Researcher: The target is an Hpt domain-containing protein from Spirochaetota, possibly just one domain of it: MMTVNTAEALARLDDDREIYEELIEAFLQDSPADMNNLRTAVSALDMVKIAYHAHKIKGAALTLGAERLSNCAEILEKAARKEEAADYPALFRDMEAEYTTAAEELASFNRSR

The starting binder is an antibody Fv, numbered sequentially along each chain: VH: QVQLVQSGAEVKKPGSSVKVSCKASGGSVSDRPISWVRQAPGQGLEWMGWIAKMMGMANYAQKFQGRVIITADESSNTAYMELNSLKSEDTAVYYCAKRRIGYEIIGGGLKQVIVIIWGQGTMVTVSS VL: DIVLTQTPLSLPVSLGDQASISCRSSQSLVDSDGNDKFHWYLQKPGQSPKLLIYKASNRASGVPDRFSGSGSGTDFTLKISRVEAEDLGVYFCSQDLRRLRVTFGAGTKLELK

Modelled complex:
Amino acid sequence: MMTVNTAEALARLDDDREIYEELIEAFLQDSPADMNNLRTAVSALDMVKIAYHAHKIKGAALTLGAERLSNCAEILEKAARKEEAADYPALFRDMEAEYTTAAEELASFNRSR
Amino acid sequence: QVQLVQSGAEVKKPGSSVKVSCKASGGSVSDRPISWVRQAPGQGLEWMGWIAKMMGMANYAQKFQGRVIITADESSNTAYMELNSLKSEDTAVYYCAKRRIGYEIIGGGLKQVIVIIWGQGTMVTVSS
Amino acid sequence: DIVLTQTPLSLPVSLGDQASISCRSSQSLVDSDGNDKFHWYLQKPGQSPKLLIYKASNRASGVPDRFSGSGSGTDFTLKISRVEAEDLGVYFCSQDLRRLRVTFGAGTKLELK
Repeated sequence: MMTVNTAEALARLDDDREIYEELIEAFLQDSPADMNNLRTAVSALDMVKIAYHAHKIKGAALTLGAERLSNCAEILEKAARKEEAADYPALFRDMEAEYTTAAEELASFNRSR
Repeated sequence: QVQLVQSGAEVKKPGSSVKVSCKASGGSVSDRPISWVRQAPGQGLEWMGWIAKMMGMANYAQKFQGRVIITADESSNTAYMELNSLKSEDTAVYYCAKRRIGYEIIGGGLKQVIVIIWGQGTMVTVSS
Repeated sequence: DIVLTQTPLSLPVSLGDQASISCRSSQSLVDSDGNDKFHWYLQKPGQSPKLLIYKASNRASGVPDRFSGSGSGTDFTLKISRVEAEDLGVYFCSQDLRRLRVTFGAGTKLELK
């Protein structure tokens, strides 16, 4: 079951597949560092950095059609901005699982085309 | 109509920095990636990098990694290219460019075509 | 690094001549989608470069049908069936094979004899 809605993402780009593929490559290149920074921020319970890095992944995920990842990132971002009492490691683990799935689907999209 | 209008020519000393602006109109600085390309006098084109503001990401050619910073400001609808530690070989015309899909009517049918919008170029001269 | 080699570097012509410009790539430019990530640009004197041909053989917006691109993989050719004064300038080939490392050929100056 695919979690990334590539058709919807392409439609927003006027079906410009070359731009979509370039954005995927940029995401796959940069996002591991952002995920690592988020993991560190969660371990330190640094709410400002949690919100910052979660927000960045949310924006990229929305652009690429990774809706589940974007939703997980939004939950983590909003909890951190409000400084809610929450299980931040668990929220991050949920987000990390969706990130792994979306990243593999996006990489496969670029390989198959 | 989408247009890209760049800042005026600059004369710089070696070791200094330059920041060239690229103002978009008829479209958004953040709806598509914006690329930067330069051309030394009498030479070919050289790609420097691009910014995808909607992704919060920029990417640079290896040659310029560490010296170039490409940014965009949605409130002014302007992209920027800053090149640091200038040398005489950085003397060039600097262009911003944006790709989009256009449409043409051919034989009564509407067809998609690729359109590249270029800024007018900014001459940067580096001399002692 | 993908190297593009253009020949000739200078092409003197008379108006009405047929012209042919070659570009050779150090490696195949065919992407997984079957398209050649190879393009031609024209830069007229005093102007910014303009896209002429994309994906080896497709004319860009407003490009007259006297321009044709051909070739695939590593060898590409641009032909002008009947040179007009407005065609004078420098022609560049370029590649953007899926990665963000764009490169250009050295250029071919089309000029009057």

Where does it sit?

Modeller: On a mostly helical face, where target Leu23, Phe27 and Leu64 form a hydrophobic patch beside acidic Asp14, Asp16, Glu18 and Glu22. Every structure and binding effect here is computed, not measured.

Researcher: The first step is heavy-chain P33G with light-chain R98K. The proline rests on target Ile19; the arginine has no lasting contact. Does this outperform the starting design?

Modeller: No, it is predicted to underperform badly, with no reliable pose. Losing proline may loosen CDR-H1, though either change could be responsible.

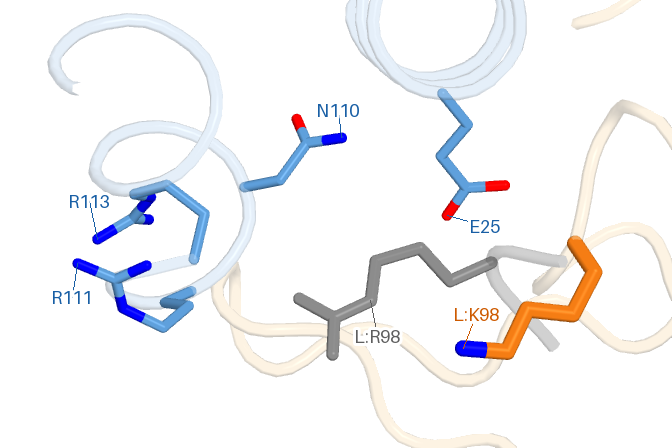
Light-chain R98K overlaid on the earlier pose, with the old side chain gray, the new one orange, and target Glu25, Asn110, Arg111 and Arg113 blue. Dashes in these pictures mark polar contacts in a single prediction; some don't hold up in repeat predictions, and the text doesn't count them.

Researcher: Heavy-chain Asp31 grazes target Leu13. Heavy-chain Arg32 hydrogen-bonds to Leu13's backbone, lies against Leu13 and Ile19, and salt-bridges Asp14. How is binding after D31T/R32K?

Modeller: Probably weaker, by prediction. The lysine pairs with target Asp14 and Asp16 but loses the hydrogen bond and packing, suggesting charge alone is insufficient.

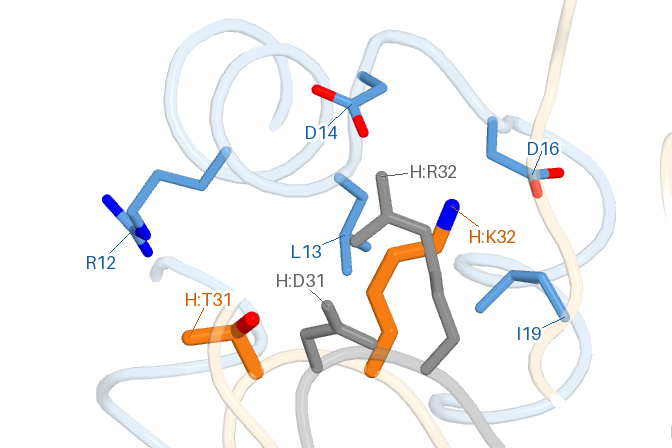
Heavy-chain D31T/R32K near target Leu13, Asp14, Asp16 and Ile19.

Researcher: Would heavy-chain R32I/G56I with light-chain R99P be a step backward? The glycine only brushes target Lys56, and the light-chain arginine Glu25.

Modeller: No, the prediction is more like standing still. Heavy-chain Ile32 hardly reaches target Leu13, but Ile56 meets target His55 and Lys56, and the proline meets Glu18, Ile19 and Glu22. Gains may offset losses.

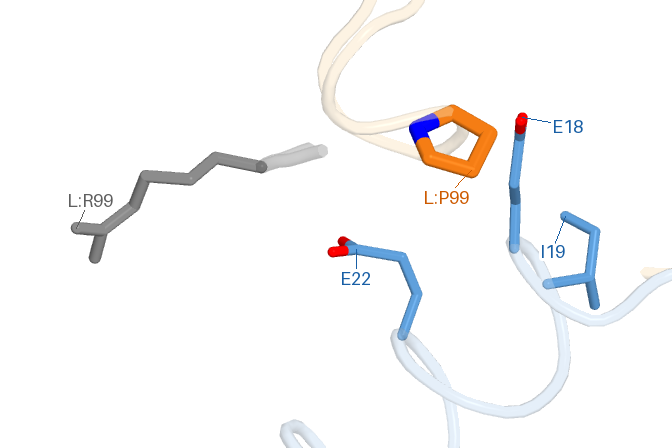
Light-chain R99P near target Glu18, Ile19 and Glu22.

Researcher: Heavy-chain Pro33 touches target Ile19, and light-chain Lys55 salt-bridges Glu18. If I introduce P33I and K55N there, does binding go down?

Modeller: Yes, predicted binding drops sharply, and no dependable pose emerges. The proline's shape, the salt bridge or both may matter.

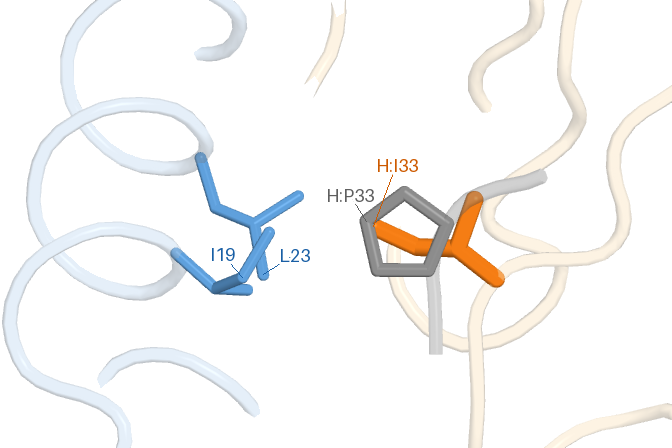
Heavy-chain P33I near target Ile19 and Leu23.

Researcher: What is the verdict on heavy-chain P33D with light-chain S32D? The serine hydrogen-bonds to target Arg113's backbone.

Modeller: Very unfavourable in the prediction, with the pose again uncertain. Added negative charges plausibly suit this acidic target poorly.

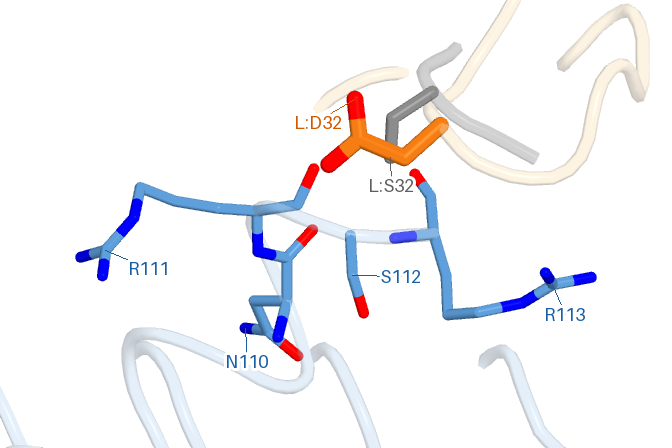
Light-chain S32D overlaid on the earlier pose, near target Asn110 through Arg113.

Researcher: Is heavy-chain I116V with light-chain K37R expected to increase affinity? The isoleucine has no stable contact; the lysine skims target Glu18.

Modeller: No, a decrease is expected. The arginine salt-bridges target Glu18 and Glu22 while the valine stays clear, so the contacts don't explain it.

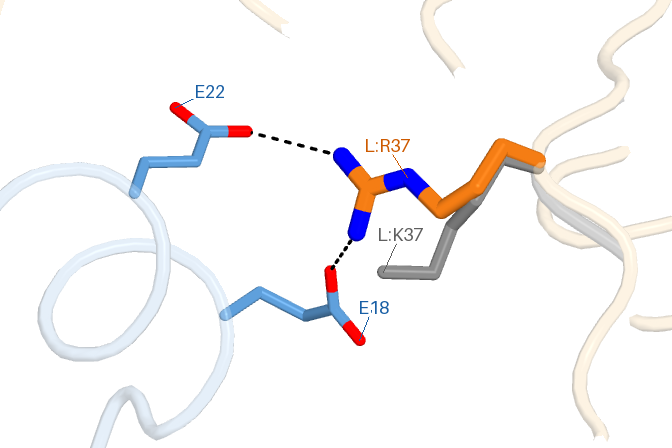
Light-chain K37R near target Glu18 and Glu22.

Researcher: Does heavy-chain R32L with light-chain D31N/D33E outperform the running best? Light-chain Asp33 leans on target Arg113, which Asp31 just reaches.

Modeller: No, predicted performance is on par. The leucine keeps target Leu13 and the asparagine grazes Glu18. The glutamate pairs with target Arg17 but approaches Glu21, perhaps cancelling the benefit.

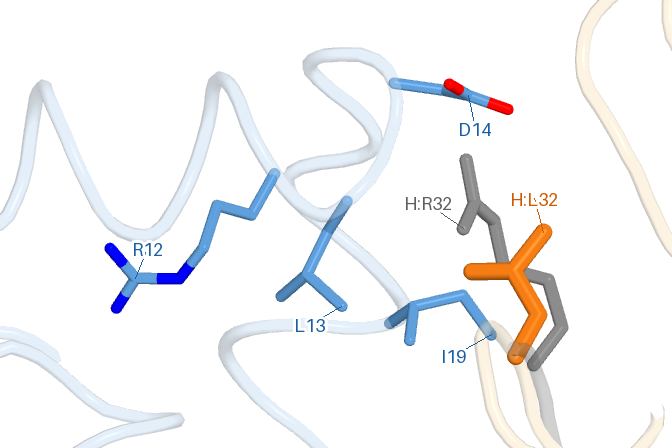
Heavy-chain R32L near target Leu13, Asp14 and Ile19.

Researcher: How is binding after heavy-chain R32M alone, replacing the arginine that bonds to target Leu13 and Asp14?

Modeller: Predicted to be about as before. Methionine loses both polar bonds but still nestles against Leu13 and Ile19, suggesting flexible hydrophobic packing can substitute.

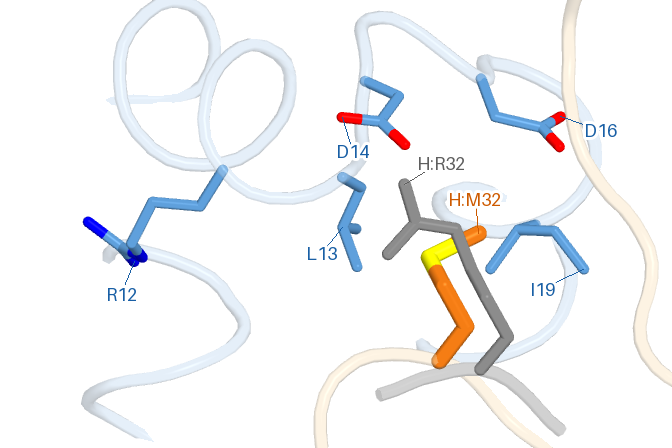
Heavy-chain R32M near target Leu13, Asp14 and Ile19.

Researcher: Would heavy-chain R32M with light-chain R99L, replacing the arginine that grazes target Glu25, be a setback?

Modeller: No, modelled binding stays level. The methionine touches target Leu13, Asp16 and Ile19, and the leucine Ile19 and Glu22, without evident benefit.

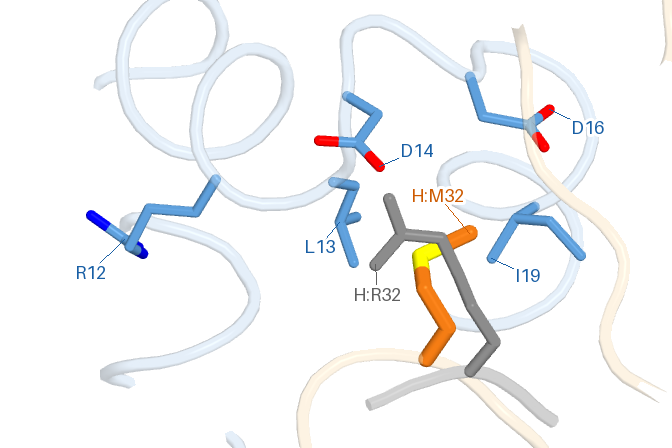
Heavy-chain R32M near target Leu13, Asp16 and Ile19.

Researcher: Heavy-chain Met55 sits among target Leu23, Phe27, Ala60, Thr63 and Leu64. If I introduce heavy-chain R32K/M55I, does binding fall?

Modeller: Yes, steeply in the prediction. The lysine again pairs with target Asp14 and Asp16, while isoleucine misses Phe27 and Leu64. It probably fills the patch less well, though the lysine may share the blame.

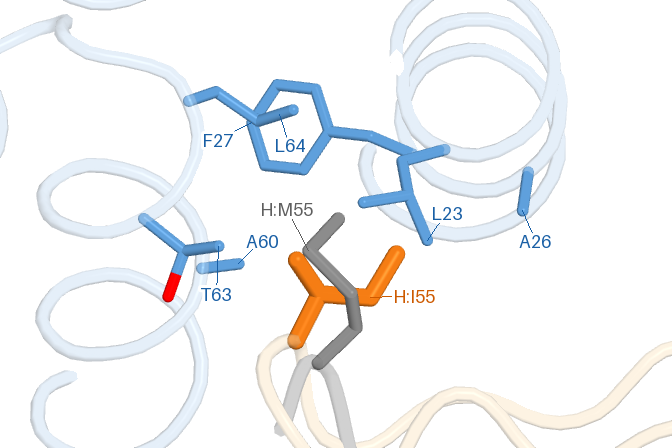
Heavy-chain M55I near target Leu23, Phe27, Ala60, Thr63 and Leu64.

Researcher: What verdict would you give heavy-chain R32F, at the arginine contacting target Leu13, Asp14 and Ile19?

Modeller: Unfavourable; computed binding goes down. The ring touches Leu13 and Asp14 without polar bonds, and heavy-chain Trp50 and Arg99 lose some packing. A rigid aromatic may fit awkwardly here.

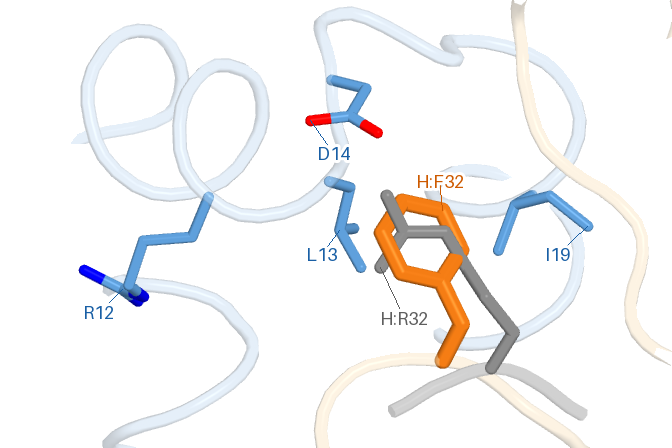
Heavy-chain R32F near target Leu13, Asp14 and Ile19.

Researcher: Is heavy-chain R32Q/I101E expected to raise affinity? The isoleucine, in CDR-H3, lies against target Asp14 and Asp16.

Modeller: No, a large decrease is expected, with no trustworthy pose. Those aspartates probably repel glutamate, and the glutamine also removes a positive charge beside them.

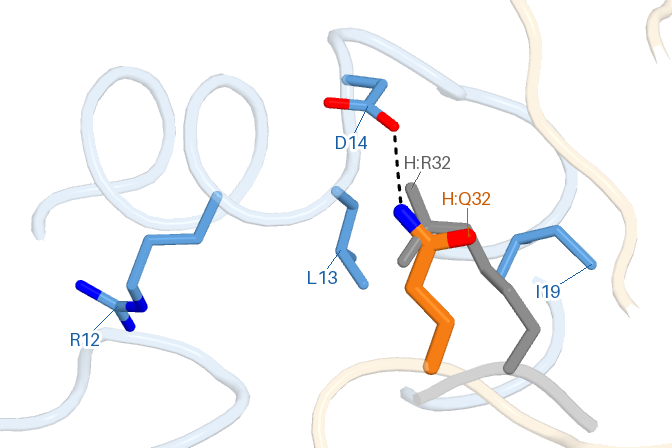
Heavy-chain R32Q near target Leu13, Asp14 and Ile19.

Researcher: Does heavy-chain M54K with light-chain R99E beat the running best? The methionine's backbone hydrogen-bonds to target Thr63; the arginine skims Glu25.

Modeller: No, it is predicted to fall far short. The lysine loses that bond, only brushing target Gly59, Ala60 and Thr63. The glutamate touches target Ile19 and bonds through its backbone to Glu22, but its charge may be unwelcome.

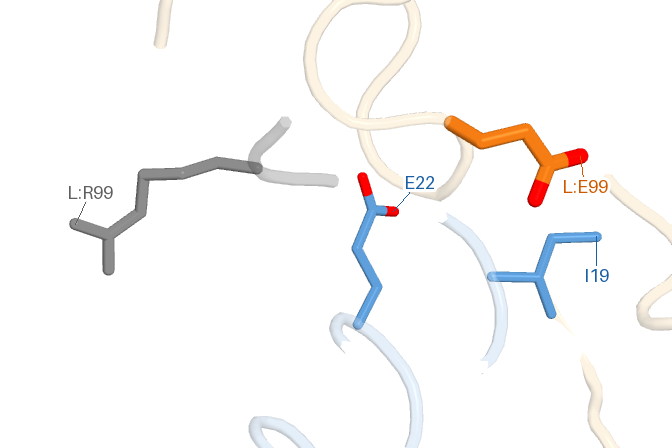
Light-chain R99E near target Ile19 and Glu22.

Researcher: How is binding after light-chain D96L/R99L in CDR-L3? The aspartate sits near target Glu18, and the arginine grazes Glu25.

Modeller: Predicted to be better, so this replaces the starting design as the running best. Light-chain Leu96 brushes target Glu22, and Leu99 rests against it. Since R99L brought no gain earlier, relieving repulsion from Glu18 is a likely reason, though D96L never appears alone.

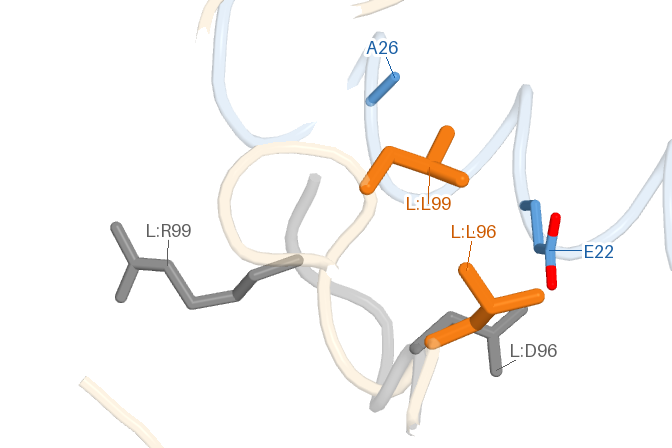
Light-chain D96L/R99L near target Glu22 and Ala26.

Researcher: Would adding heavy-chain G56V and light-chain D31N/N35K be a step backward? The glycine skims target Lys56; neither light-chain residue holds a contact.

Modeller: No, a predicted step forward, and all three are kept. The valine presses on Lys56, the new asparagine grazes target Glu21, and the new lysine stays clear. Light-chain Lys37 gains a salt bridge to target Glu22. Added packing or a more positive CDR-L1 could explain it.

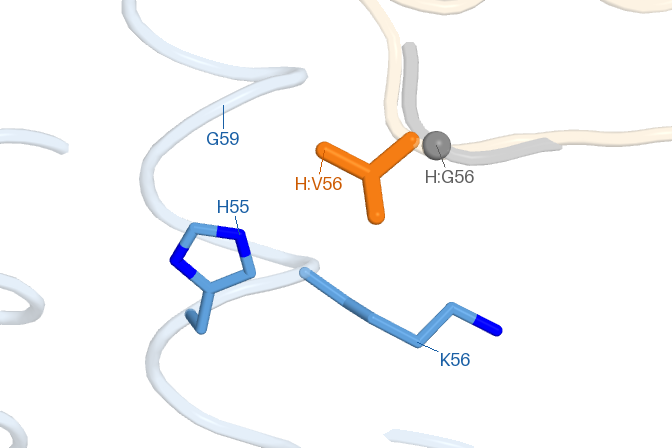
Heavy-chain G56V near target His55, Lys56 and Gly59.

Researcher: If I introduce heavy-chain R32N/Q112T, does binding go down? The arginine still holds target Leu13 and Asp14; the glutamine just reaches Asp14.

Modeller: Yes, predicted binding drops greatly. The asparagine merely brushes target Ile19, and the threonine makes no lasting contact. Asparagine may be too short and polar to replace arginine.

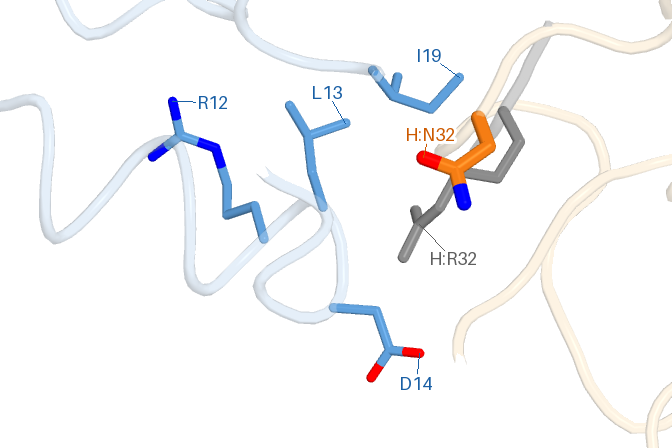
Heavy-chain R32N near target Leu13, Asp14 and Ile19.

Researcher: Is light-chain L97G expected to increase affinity? That leucine has no consistent target contact.

Modeller: Yes, an increase is expected, and the change is kept. The glycine only skims target Glu22, but heavy-chain Arg32 gains a hydrogen bond to target Arg12's backbone, and light-chain Leu99 reaches Glu25. Glycine may let CDR-L3 settle differently.

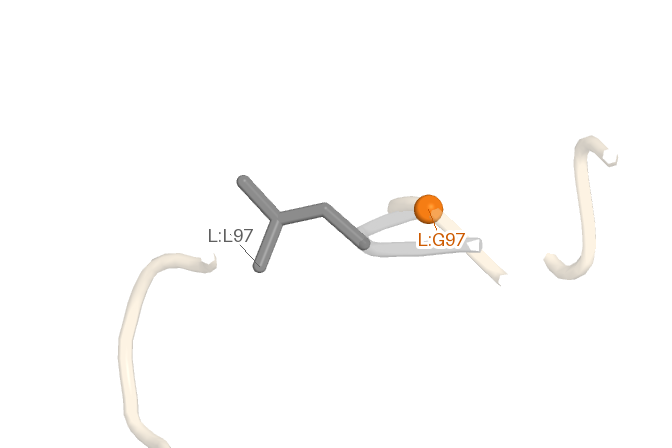
Light-chain L97G, with no target residue close enough to draw.

Researcher: Which design is best overall?

Modeller: The one carrying heavy-chain G56V and light-chain D31N/N35K/D96L/L97G/R99L, predicted to bind far better than the start, with a confidently modelled interface: VH: QVQLVQSGAEVKKPGSSVKVSCKASGGSVSDRPISWVRQAPGQGLEWMGWIAKMMVMANYAQKFQGRVIITADESSNTAYMELNSLKSEDTAVYYCAKRRIGYEIIGGGLKQVIVIIWGQGTMVTVSS VL: DIVLTQTPLSLPVSLGDQASISCRSSQSLVNSDGKDKFHWYLQKPGQSPKLLIYKASNRASGVPDRFSGSGSGTDFTLKISRVEAEDLGVYFCSQLGRLLRVTFGAGTKLELK

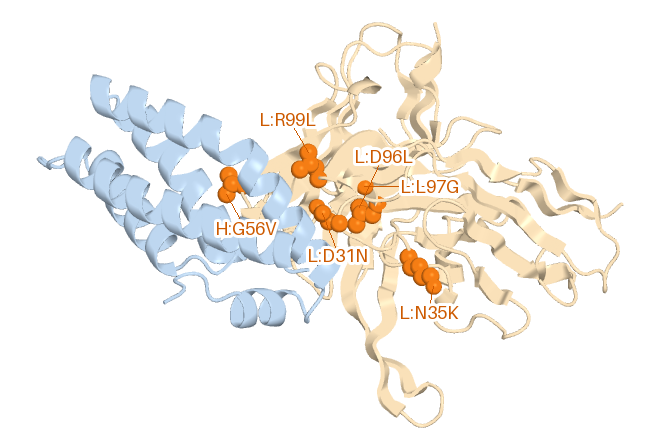
The final complex, with the target pale blue, the binder pale orange and the changed side chains as orange spheres.

Researcher: What does this target want from a binder?

Modeller: The predictions favor hydrophobic side chains at heavy-chain 54 to 57, with Met55 reaching target Leu23 and Leu64, and Val56 against Lys56. At the acidic stretch, they favor heavy-chain Arg99 pairing with target Asp16 and Glu18, heavy-chain Ile101 alongside, and heavy-chain Arg32 combining packing with polar bonds. Methionine matches that last arginine in the starting design. Around target Glu18 and Glu22, they favor light-chain leucines at 96, 99 and 100, with Gly97 and Lys37.

They disfavor phenylalanine at heavy-chain 32. Less certainly, because those changes come in combinations, they argue against lysine or shorter polar residues there, replacing heavy-chain Pro33, Met54 or Met55, and placing acids opposite the target's acidic stretch. Extra salt bridges alone do not ensure better predicted binding.